Mutations in a minibinder designed against a cupin domain-containing protein

A phenylalanine on a surface loop, flanked by proline and serine, is the most distinctive residue of the site on this cupin domain-containing protein. The starting design is a helical minibinder of 93 residues. All structures and outcomes here are computed, not measured.

Target sequence: MDLLQGDDVLDDVLFVSLEEVCESEPFSGFKVRFVHTRFMTLAYWQVGAGSVLPVHRHPHEQVMNVVKGKFELTIENATRRLESGVVAVIPPDAEHYGRAITDCFIIDVFYPIREDLV

Starting design: GFEEKLRRARELAEKIARREATDEDEDELYELLREIAESEEEDDEHSEFVKNFAKQIVETGGETPEERRRKVIEAIRFIGGDSPEYLEKIFGR

This is the structural model for those sequences.
């Protein structure tokens, strides 16, 4: 089976089926499929309840969409419980960390492409 | 001791983030993370944080050295790939 790897850049591709993208688990409870386009990276997360996202930052702007579940996110000094209907915009270089309160499905969008992951 | 393990782990993690680590460096970091995760050291907020961080990585590390190295690389680059100085916030000074 020819799965797309997490470090593949999808230049000139029109359609991607996520079931054909390899899943990885960089941290326990954080399972992910990455889609790297010419300009941005999308991350499709399946996160287990209680899983902790360690503090980090990156120069990429990140938009976090909790599609299902509840995820507590801290950006710099602000903490918010995210759930469907709430969008988090994480500015470039802003420290952030979090914790899944329930099982979550999360879609992150990074601009520009996360070349550190390619 | 525990703090020496953290300092060494940070050094190795920084090499991974900069893409300068050898296989031996990656193997050493995995073992240090395992030791940190299993540590019964002081019960302060930072030591609990770093033990849980290490545990999250090693719990899914795999059966072979190659799988374990890949896991360590994935985790470290995700957290520190663009901001290696942030590994200091995780592992301490």
């Amino acid at each position: 089976m020819d799965l797309l790897q997490g470090d593949d850049v999808l230049d000139d591709v029109l359609f991607v089926s996520l079931e054909e993208v390899c899943e990885s688990e960089p941290f326990s409870g954080f399972k992910v499929r990455f889609v790297h386009t010419r300009f941005m990276t999308l991350a499709y997360w399946q996160v287990g309840a209680g899983s902790v996202l360690p503090v980090h930052r990156h120069p990429h702007e990140q938009v976090m969409n909790v599609v299902k579940g509840k995820f507590e996110l801290t950006i710099e000094n602000a903490t918010r419980r995210l759930e469907s209907g709430v969008v988090a915009v994480i500015p470039p270089d802003a420290e952030h960390y979090g914790r899944a309160i329930t099982d979550c499905f999360i879609i992150d969008v990074f601009y520009p492409i996360r070349e550190d992951l390619v | 001791g525990f703090e020496e393990k953290l300092r060494r782990a940070r050094e190795l993690a920084e090499k991974i983030a900069r893409r300068e680590a050898t296989d031996e460096d990656e193997d050493e970091l995995y073992e240090l993370l395992r030791e940190i995760a299993e540590s019964e050291e002081e019960d302060d907020e930072h030591s609990e944080f770093v033990k849980n961080f290490a545990k999250q990585i090693v719990e899914t590390g795999g059966e072979t050295p190659e799988e374990r190295r890949r896991k360590v690389i994935e985790a470290i680059r995700f957290i520190g790939g663009d901001s290696p100085e942030y590994l200091e916030k995780i592992f301490g000074r």

The binder's third and fourth helices meet the target loop from Glu25 to Ser28, which contains that phenylalanine, Phe27. Its fifth helix lies along a second target loop around His56 and Arg57, and two of its own loops approach target Asp116. Each round mutates the incumbent, meaning the best design so far, and is compared with it.

In the first round, phenylalanine 78 to histidine probably impairs binding. The original ring extends from the fourth helix to target Phe27, Phe34, Trp45, His56 and Leu117, whereas the variant cannot be placed reliably. A polar imidazole seems a poor match for these largely hydrophobic surroundings, and the starting design stays.

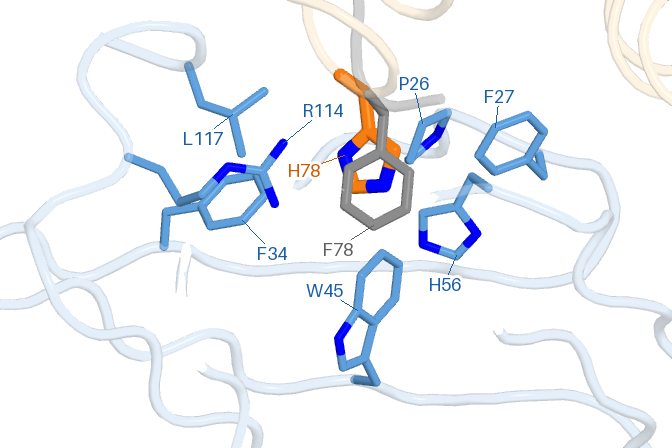
Phenylalanine 78 to histidine near target Phe27, Phe34 and Trp45, with the old side chain gray, the new one orange and target residues blue. These views use one predicted model apiece and draw its polar contacts as dashes; the text goes by what most predictions agree on, which may be fewer bonds.

Together, glutamine 56 to leucine, glutamate 74 to isoleucine and aspartate 82 to serine are predicted to strengthen binding. Leu56, in the third helix, trades a hydrogen bond to the backbone of target Val52 for nonpolar contact with Val52 and Pro54. Ile74, in the fourth, keeps target Pro26 and adds Phe34, while Ser82 removes a negative loop charge beside target Asp116. Any of these could contribute, and all three are carried forward.

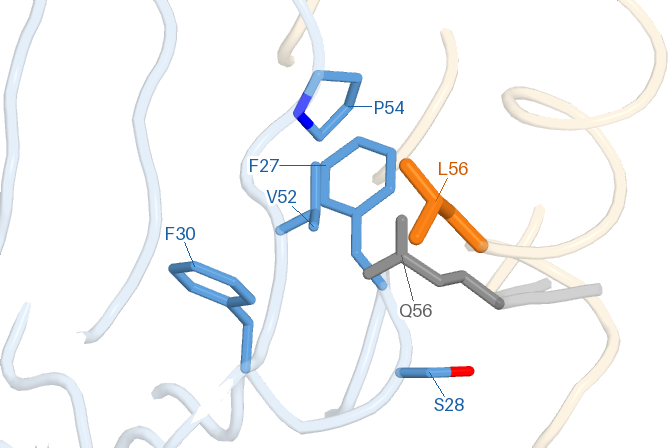
Glutamine 56 to leucine, with target Phe27, Ser28, Val52 and Pro54.

With arginine 19 to threonine, the binder likely ranks alongside the incumbent. The loop arginine hydrogen-bonds to the backbone of target Glu115, Asp116 and Val118, and the short threonine makes no lasting contact. Those bonds appear dispensable, perhaps because water competes for them. The incumbent is kept.

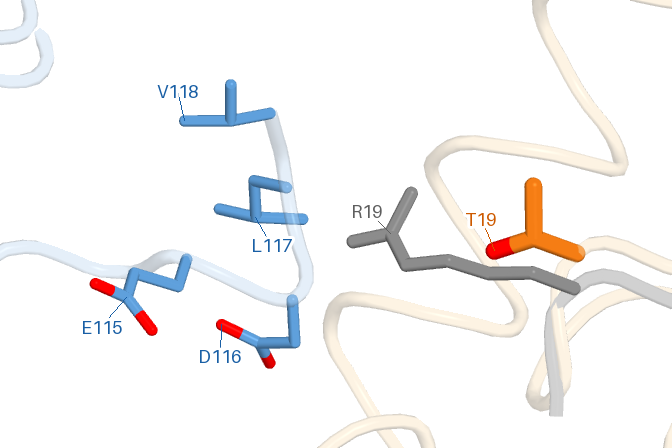
Arginine 19 to threonine, with target Glu115, Asp116 and Val118.

Combining isoleucine 74 to glutamate, phenylalanine 78 to methionine and isoleucine 79 to methionine produces much weaker predicted binding. The original residues form a hydrophobic face of the fourth helix against target Pro26, Phe27, Phe34, Trp45 and His56. With a charge restored and two flexible side chains introduced, no dependable complex emerges. The set is dropped without revealing which mutation is responsible.

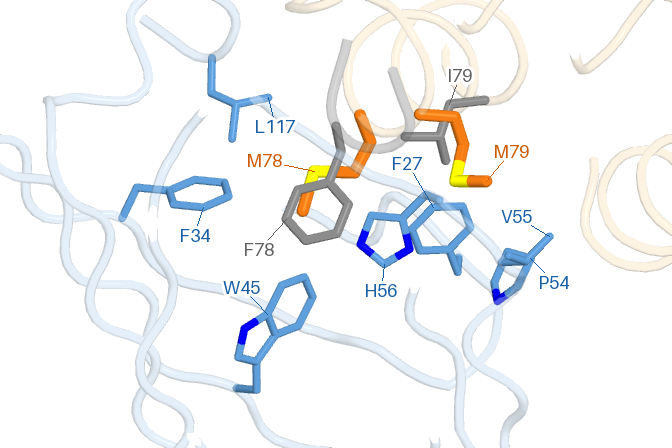
Phenylalanine 78 and isoleucine 79 to methionine, with target Phe27, Trp45 and His56.

If phenylalanine 78 to methionine is introduced alone, binding is expected to improve. Methionine keeps target Trp45 and Leu117, gives up contacts that include Phe34 and His56, and engages Pro26 and Phe27. Binder Phe53 also settles against Phe27. A flexible nonpolar chain may fit this loop better than a rigid ring, and the previous loss presumably involves the other mutations or their combination with this one. Met78 joins the incumbent.

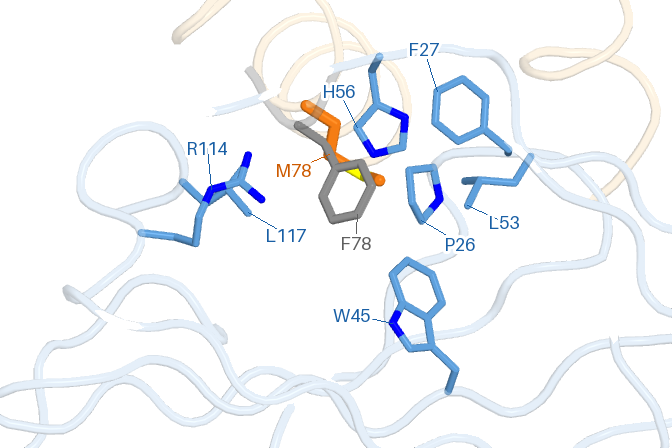
Phenylalanine 78 to methionine, with target Pro26, Phe27, Trp45 and Leu117.

Arginine 19 to isoleucine, lysine 55 to glutamine and lysine 71 to arginine together probably impair binding severely. Lys55 only grazes target Ser28, but Lys71, on the fourth helix, hydrogen-bonds to the backbone of target Glu25. The variant has no trustworthy placement and is discarded. Since Arg19 already appears dispensable, the bulkier charged group at 71 is a plausible, though unisolated, cause.

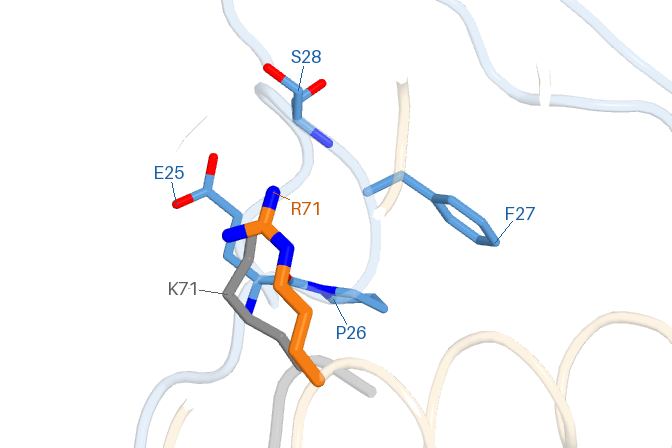
Lysine 71 to arginine, with target Glu25, Pro26 and Ser28.

The combination of arginine 19 to tyrosine, glutamate 59 to aspartate and serine 82 to histidine is predicted to weaken binding greatly. Tyr19 retains backbone bonds to target Glu115 and Asp116. His82 spreads across target His58, Pro59 and His60 but loses the hydrogen bond that serine makes to Asp116 in the incumbent. Asp59, in the third helix, scarcely reaches target Ser28, and binder Thr60 loses bonds to that loop. The lost polar contacts may outweigh the added surface, and none of the mutations is kept.

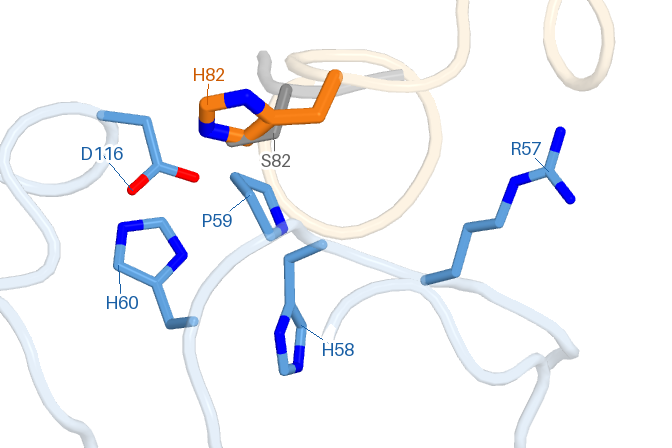
Serine 82 to histidine, with target His58, Pro59, His60 and Asp116.

With glutamate 85 to aspartate, the binder likely binds about as well as the incumbent. Either acid forms a salt bridge from the fifth helix to target Arg57, whose long side chain can presumably accommodate the shorter partner. Glu85 stays.

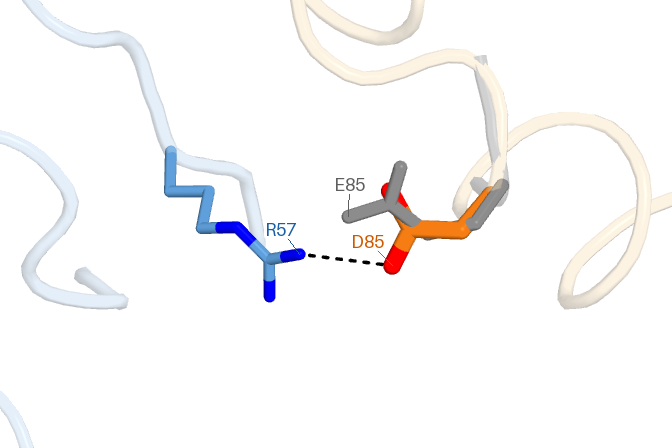
Glutamate 85 to aspartate, with target Arg57.

Tyrosine 86 to histidine produces weaker predicted binding. The tyrosine, on the fifth helix, lies along target Val55, His56 and Arg57 and hydrogen-bonds to Glu95. Histidine holds none of these contacts steadily, and the neighboring salt bridge from binder Glu85 also disappears. The reach of the larger ring and its hydroxyl seems to matter, and Tyr86 is retained.

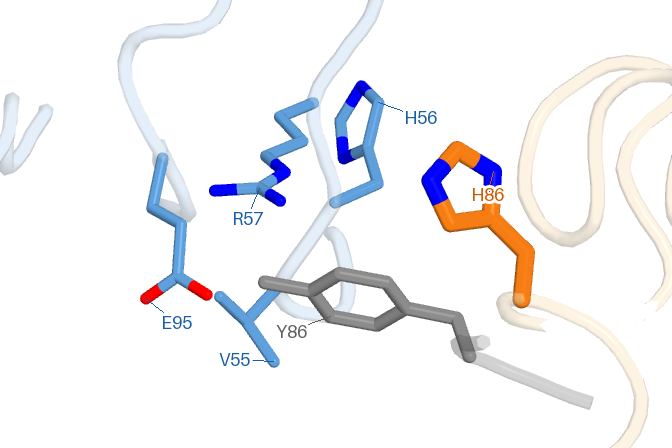
Tyrosine 86 to histidine, with target Val55, His56, Arg57 and Glu95.

If lysine 71 to tyrosine is introduced, binding is expected to weaken sharply. The slender, positive lysine bonds to the backbone of target Glu25 in an acidic stretch, while the tyrosine variant cannot be positioned with confidence. Because the arginine-containing variant also fares badly, shape may count as much as charge here. Lys71 remains.

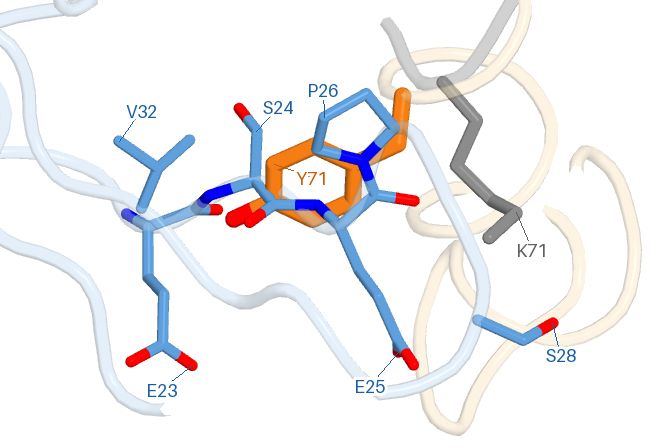
Lysine 71 to tyrosine, laid onto the earlier design's pose, with target Glu25, Pro26 and Ser28.

Threonine 60 to aspartate probably impairs binding. From the loop after the third helix, threonine hydrogen-bonds to target Glu25 and Ser28. Aspartate keeps a bond to Ser28 but sets a negative charge beside Glu25, and binder Leu56 and Glu59 lose backbone bonds to Ser28. Repulsion may be loosening this edge of the interface, and the mutation is dropped.

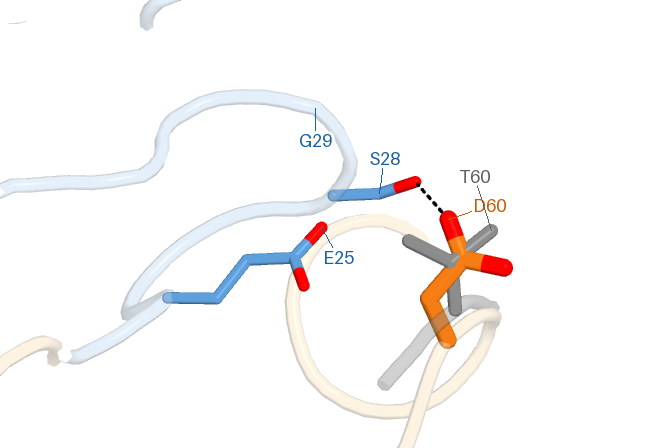
Threonine 60 to aspartate, with target Glu25 and Ser28.

Jointly, phenylalanine 53 to valine, threonine 60 to valine and tyrosine 86 to asparagine are predicted to weaken binding substantially. Val53, in the third helix, no longer reaches target Phe27. Val60 resembles threonine in shape but lacks the hydroxyl, and the hydrogen bonds to target Glu25 and Ser28 vanish. Asn86 bonds to target Arg57 but loses Val55, His56 and Glu95. The damage may be shared among all three, and the incumbent stands.

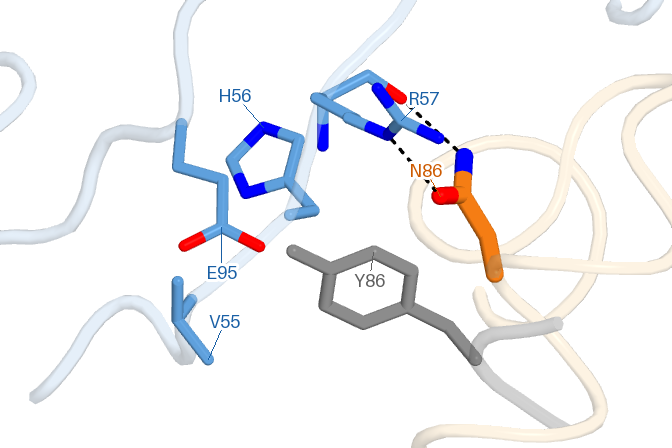
Tyrosine 86 to asparagine, with target Val55, His56, Arg57 and Glu95.

With glutamate 14 to aspartate, glycine 61 to serine and alanine 75 to asparagine, the binder likely ranks far below the incumbent. Glu14 has no persistent target contact and Gly61 only brushes target Glu25, but Ala75, on the fourth helix, rests against target Pro26 and Phe27. No reliable complex is obtained, and the set is discarded. A larger polar group at 75 could be responsible, as could the loss of glycine's freedom in the loop.

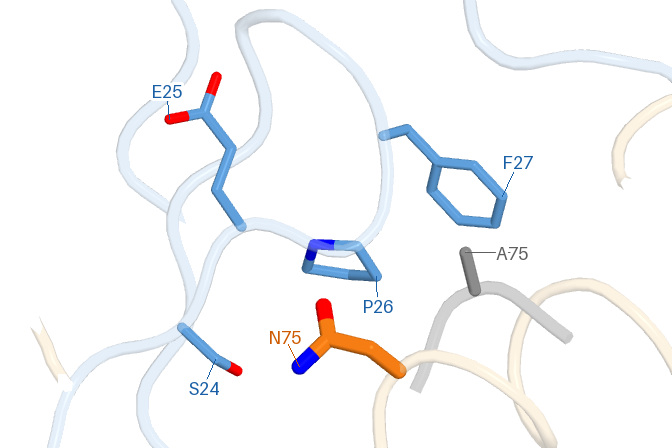
Alanine 75 to asparagine, with target Pro26 and Phe27.

Arginine 19 to histidine, serine 47 to alanine and isoleucine 79 to valine together produce tighter predicted binding. His19 rests against target Asp116 in place of arginine's backbone bonds, and Val79 keeps target His56 while releasing Phe27. Position 47 has no steady target contact in either form, although alanine generally stabilizes helices. The contacts do not explain the gain. All three mutations enter the incumbent.

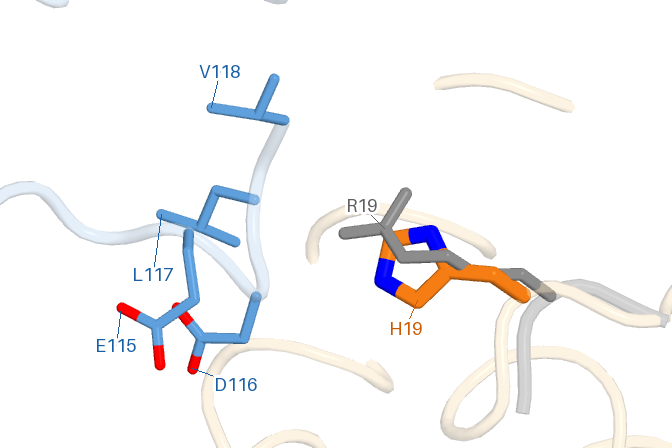
Arginine 19 to histidine, with target Glu115, Asp116 and Val118.

If leucine 56 to valine is introduced, binding is expected to weaken. Valine preserves the backbone bonds to target Ser28 and the contact with Pro54, and it touches Phe27. However, binder Phe53 loses Phe27 and binder Met78 loses Pro26, amid small gains elsewhere. Branching close to the backbone, which suits helices poorly, may shift the fit. Leu56 stays.

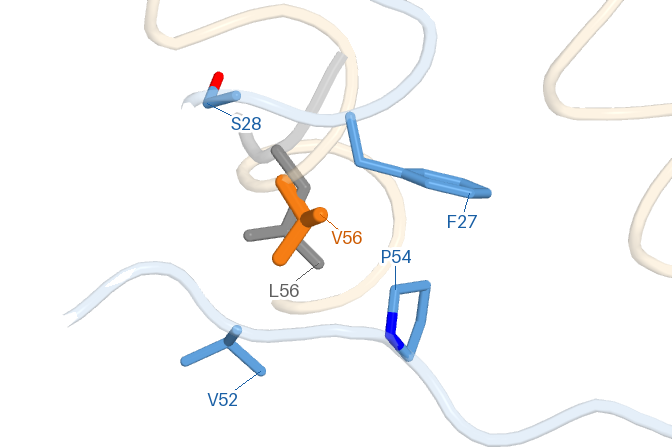
Leucine 56 to valine, with target Phe27, Ser28 and Pro54.

Threonine 60 to asparagine, arginine 77 to asparagine and methionine 78 to glutamate in combination probably cause a large loss of binding. They replace the hydroxyl at target Glu25 and Ser28, a positive residue beside Asp116, and the nonpolar chain against Pro26, Phe27 and Trp45. The resulting complex is too uncertain to interpret and is set aside. A charge at 78 is a likely suspect, given the result with histidine, but is not tested alone.

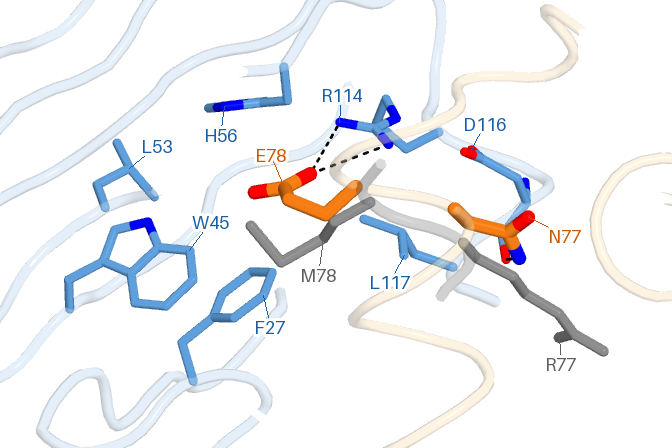
Methionine 78 to glutamate and arginine 77 to asparagine, with target Phe27, Trp45 and Asp116.

Alanine 75 to glutamate is predicted to weaken binding drastically. Alanine's methyl group fits against target Pro26 and Phe27, and the variant finds no convincing placement. As the asparagine-containing variant also suggests, this spot seems to leave little room for a larger, polar side chain. Ala75 is retained.

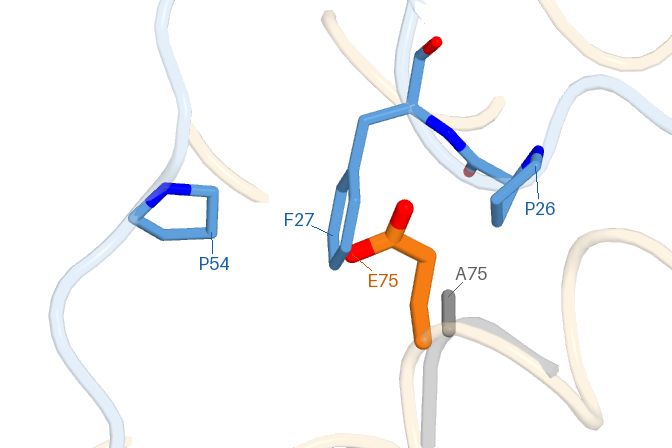
Alanine 75 to glutamate, laid onto the earlier design's pose, with target Pro26 and Phe27.

With valine 79 to isoleucine, the binder likely ranks level with the incumbent. The extra carbon adds contact with target Phe27 and Pro54 to that with His56, without evident benefit. Val79 stays, although this reversal suggests that the earlier gain owes more to His19 or Ala47.

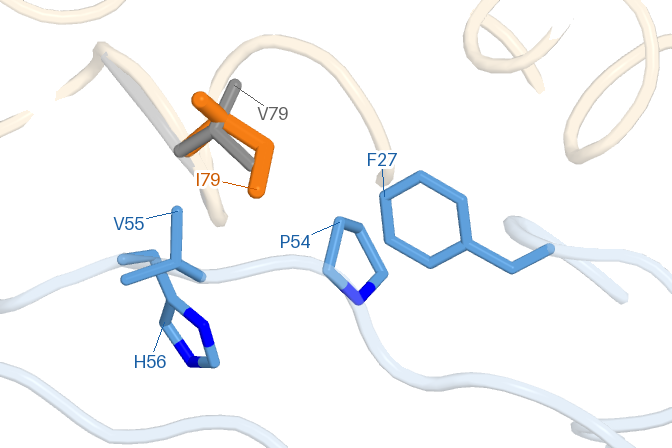
Valine 79 to isoleucine, with target Phe27, Pro54 and His56.

Methionine 78 to leucine, serine 82 to asparagine and tyrosine 86 to glutamine together produce weaker predicted binding. Leu78 keeps target Pro26 and Phe27 but exchanges Trp45 for Leu117 and a backbone bond to Arg114. Asn82 preserves the bond to target Asp116 but leaves His58, and Gln86 holds target Arg57 while losing His56 and Glu95. The losses at 86 echo the other tyrosine replacements, although the effects cannot be separated. The set is not adopted.

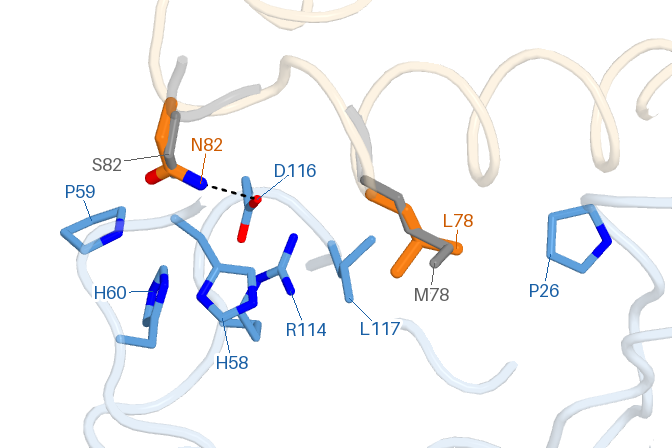
Methionine 78 to leucine and serine 82 to asparagine, with target Pro26, Pro59, Asp116 and Leu117.

The best design overall is the incumbent from round 14, which carries His19, Ala47, Leu56, Ile74, Met78, Val79 and Ser82. It is predicted to bind far better than the starting design, and its interface is modelled with confidence.

Final design: GFEEKLRRARELAEKIARHEATDEDEDELYELLREIAESEEEDDEHAEFVKNFAKLIVETGGETPEERRRKVIIAIRMVGGSSPEYLEKIFGR

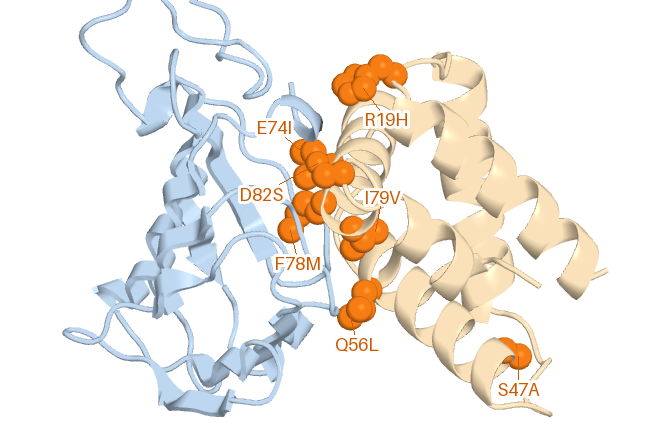
The whole final complex, with the target pale blue, the binder pale orange and side chains that differ from the start as orange spheres.

The predictions favor a close nonpolar fit around target Pro26 and Phe27. The best-supported binder choices there are a small alanine at 75, methionine at 78 reaching Trp45, and leucine at 56 against Pro54. Phe53, Ile57 and Ile74 complete this surface, and either valine or isoleucine serves at 79.

Around that core, the predictions favor binder Lys71 at the backbone of target Glu25, the Thr60 hydroxyl at Glu25 and Ser28, and Tyr86 stretching from His56 to Glu95. Either acid at binder position 85 pairs with target Arg57, while binder Lys89 pairs with Glu95. A small neutral residue at 82 appears suitable beside target Asp116, and arginine at 19 is not required. The changes they argue against are polar or charged side chains at 75 and 78, bulkier groups at 71, a negative charge at 60 and smaller replacements for Tyr86.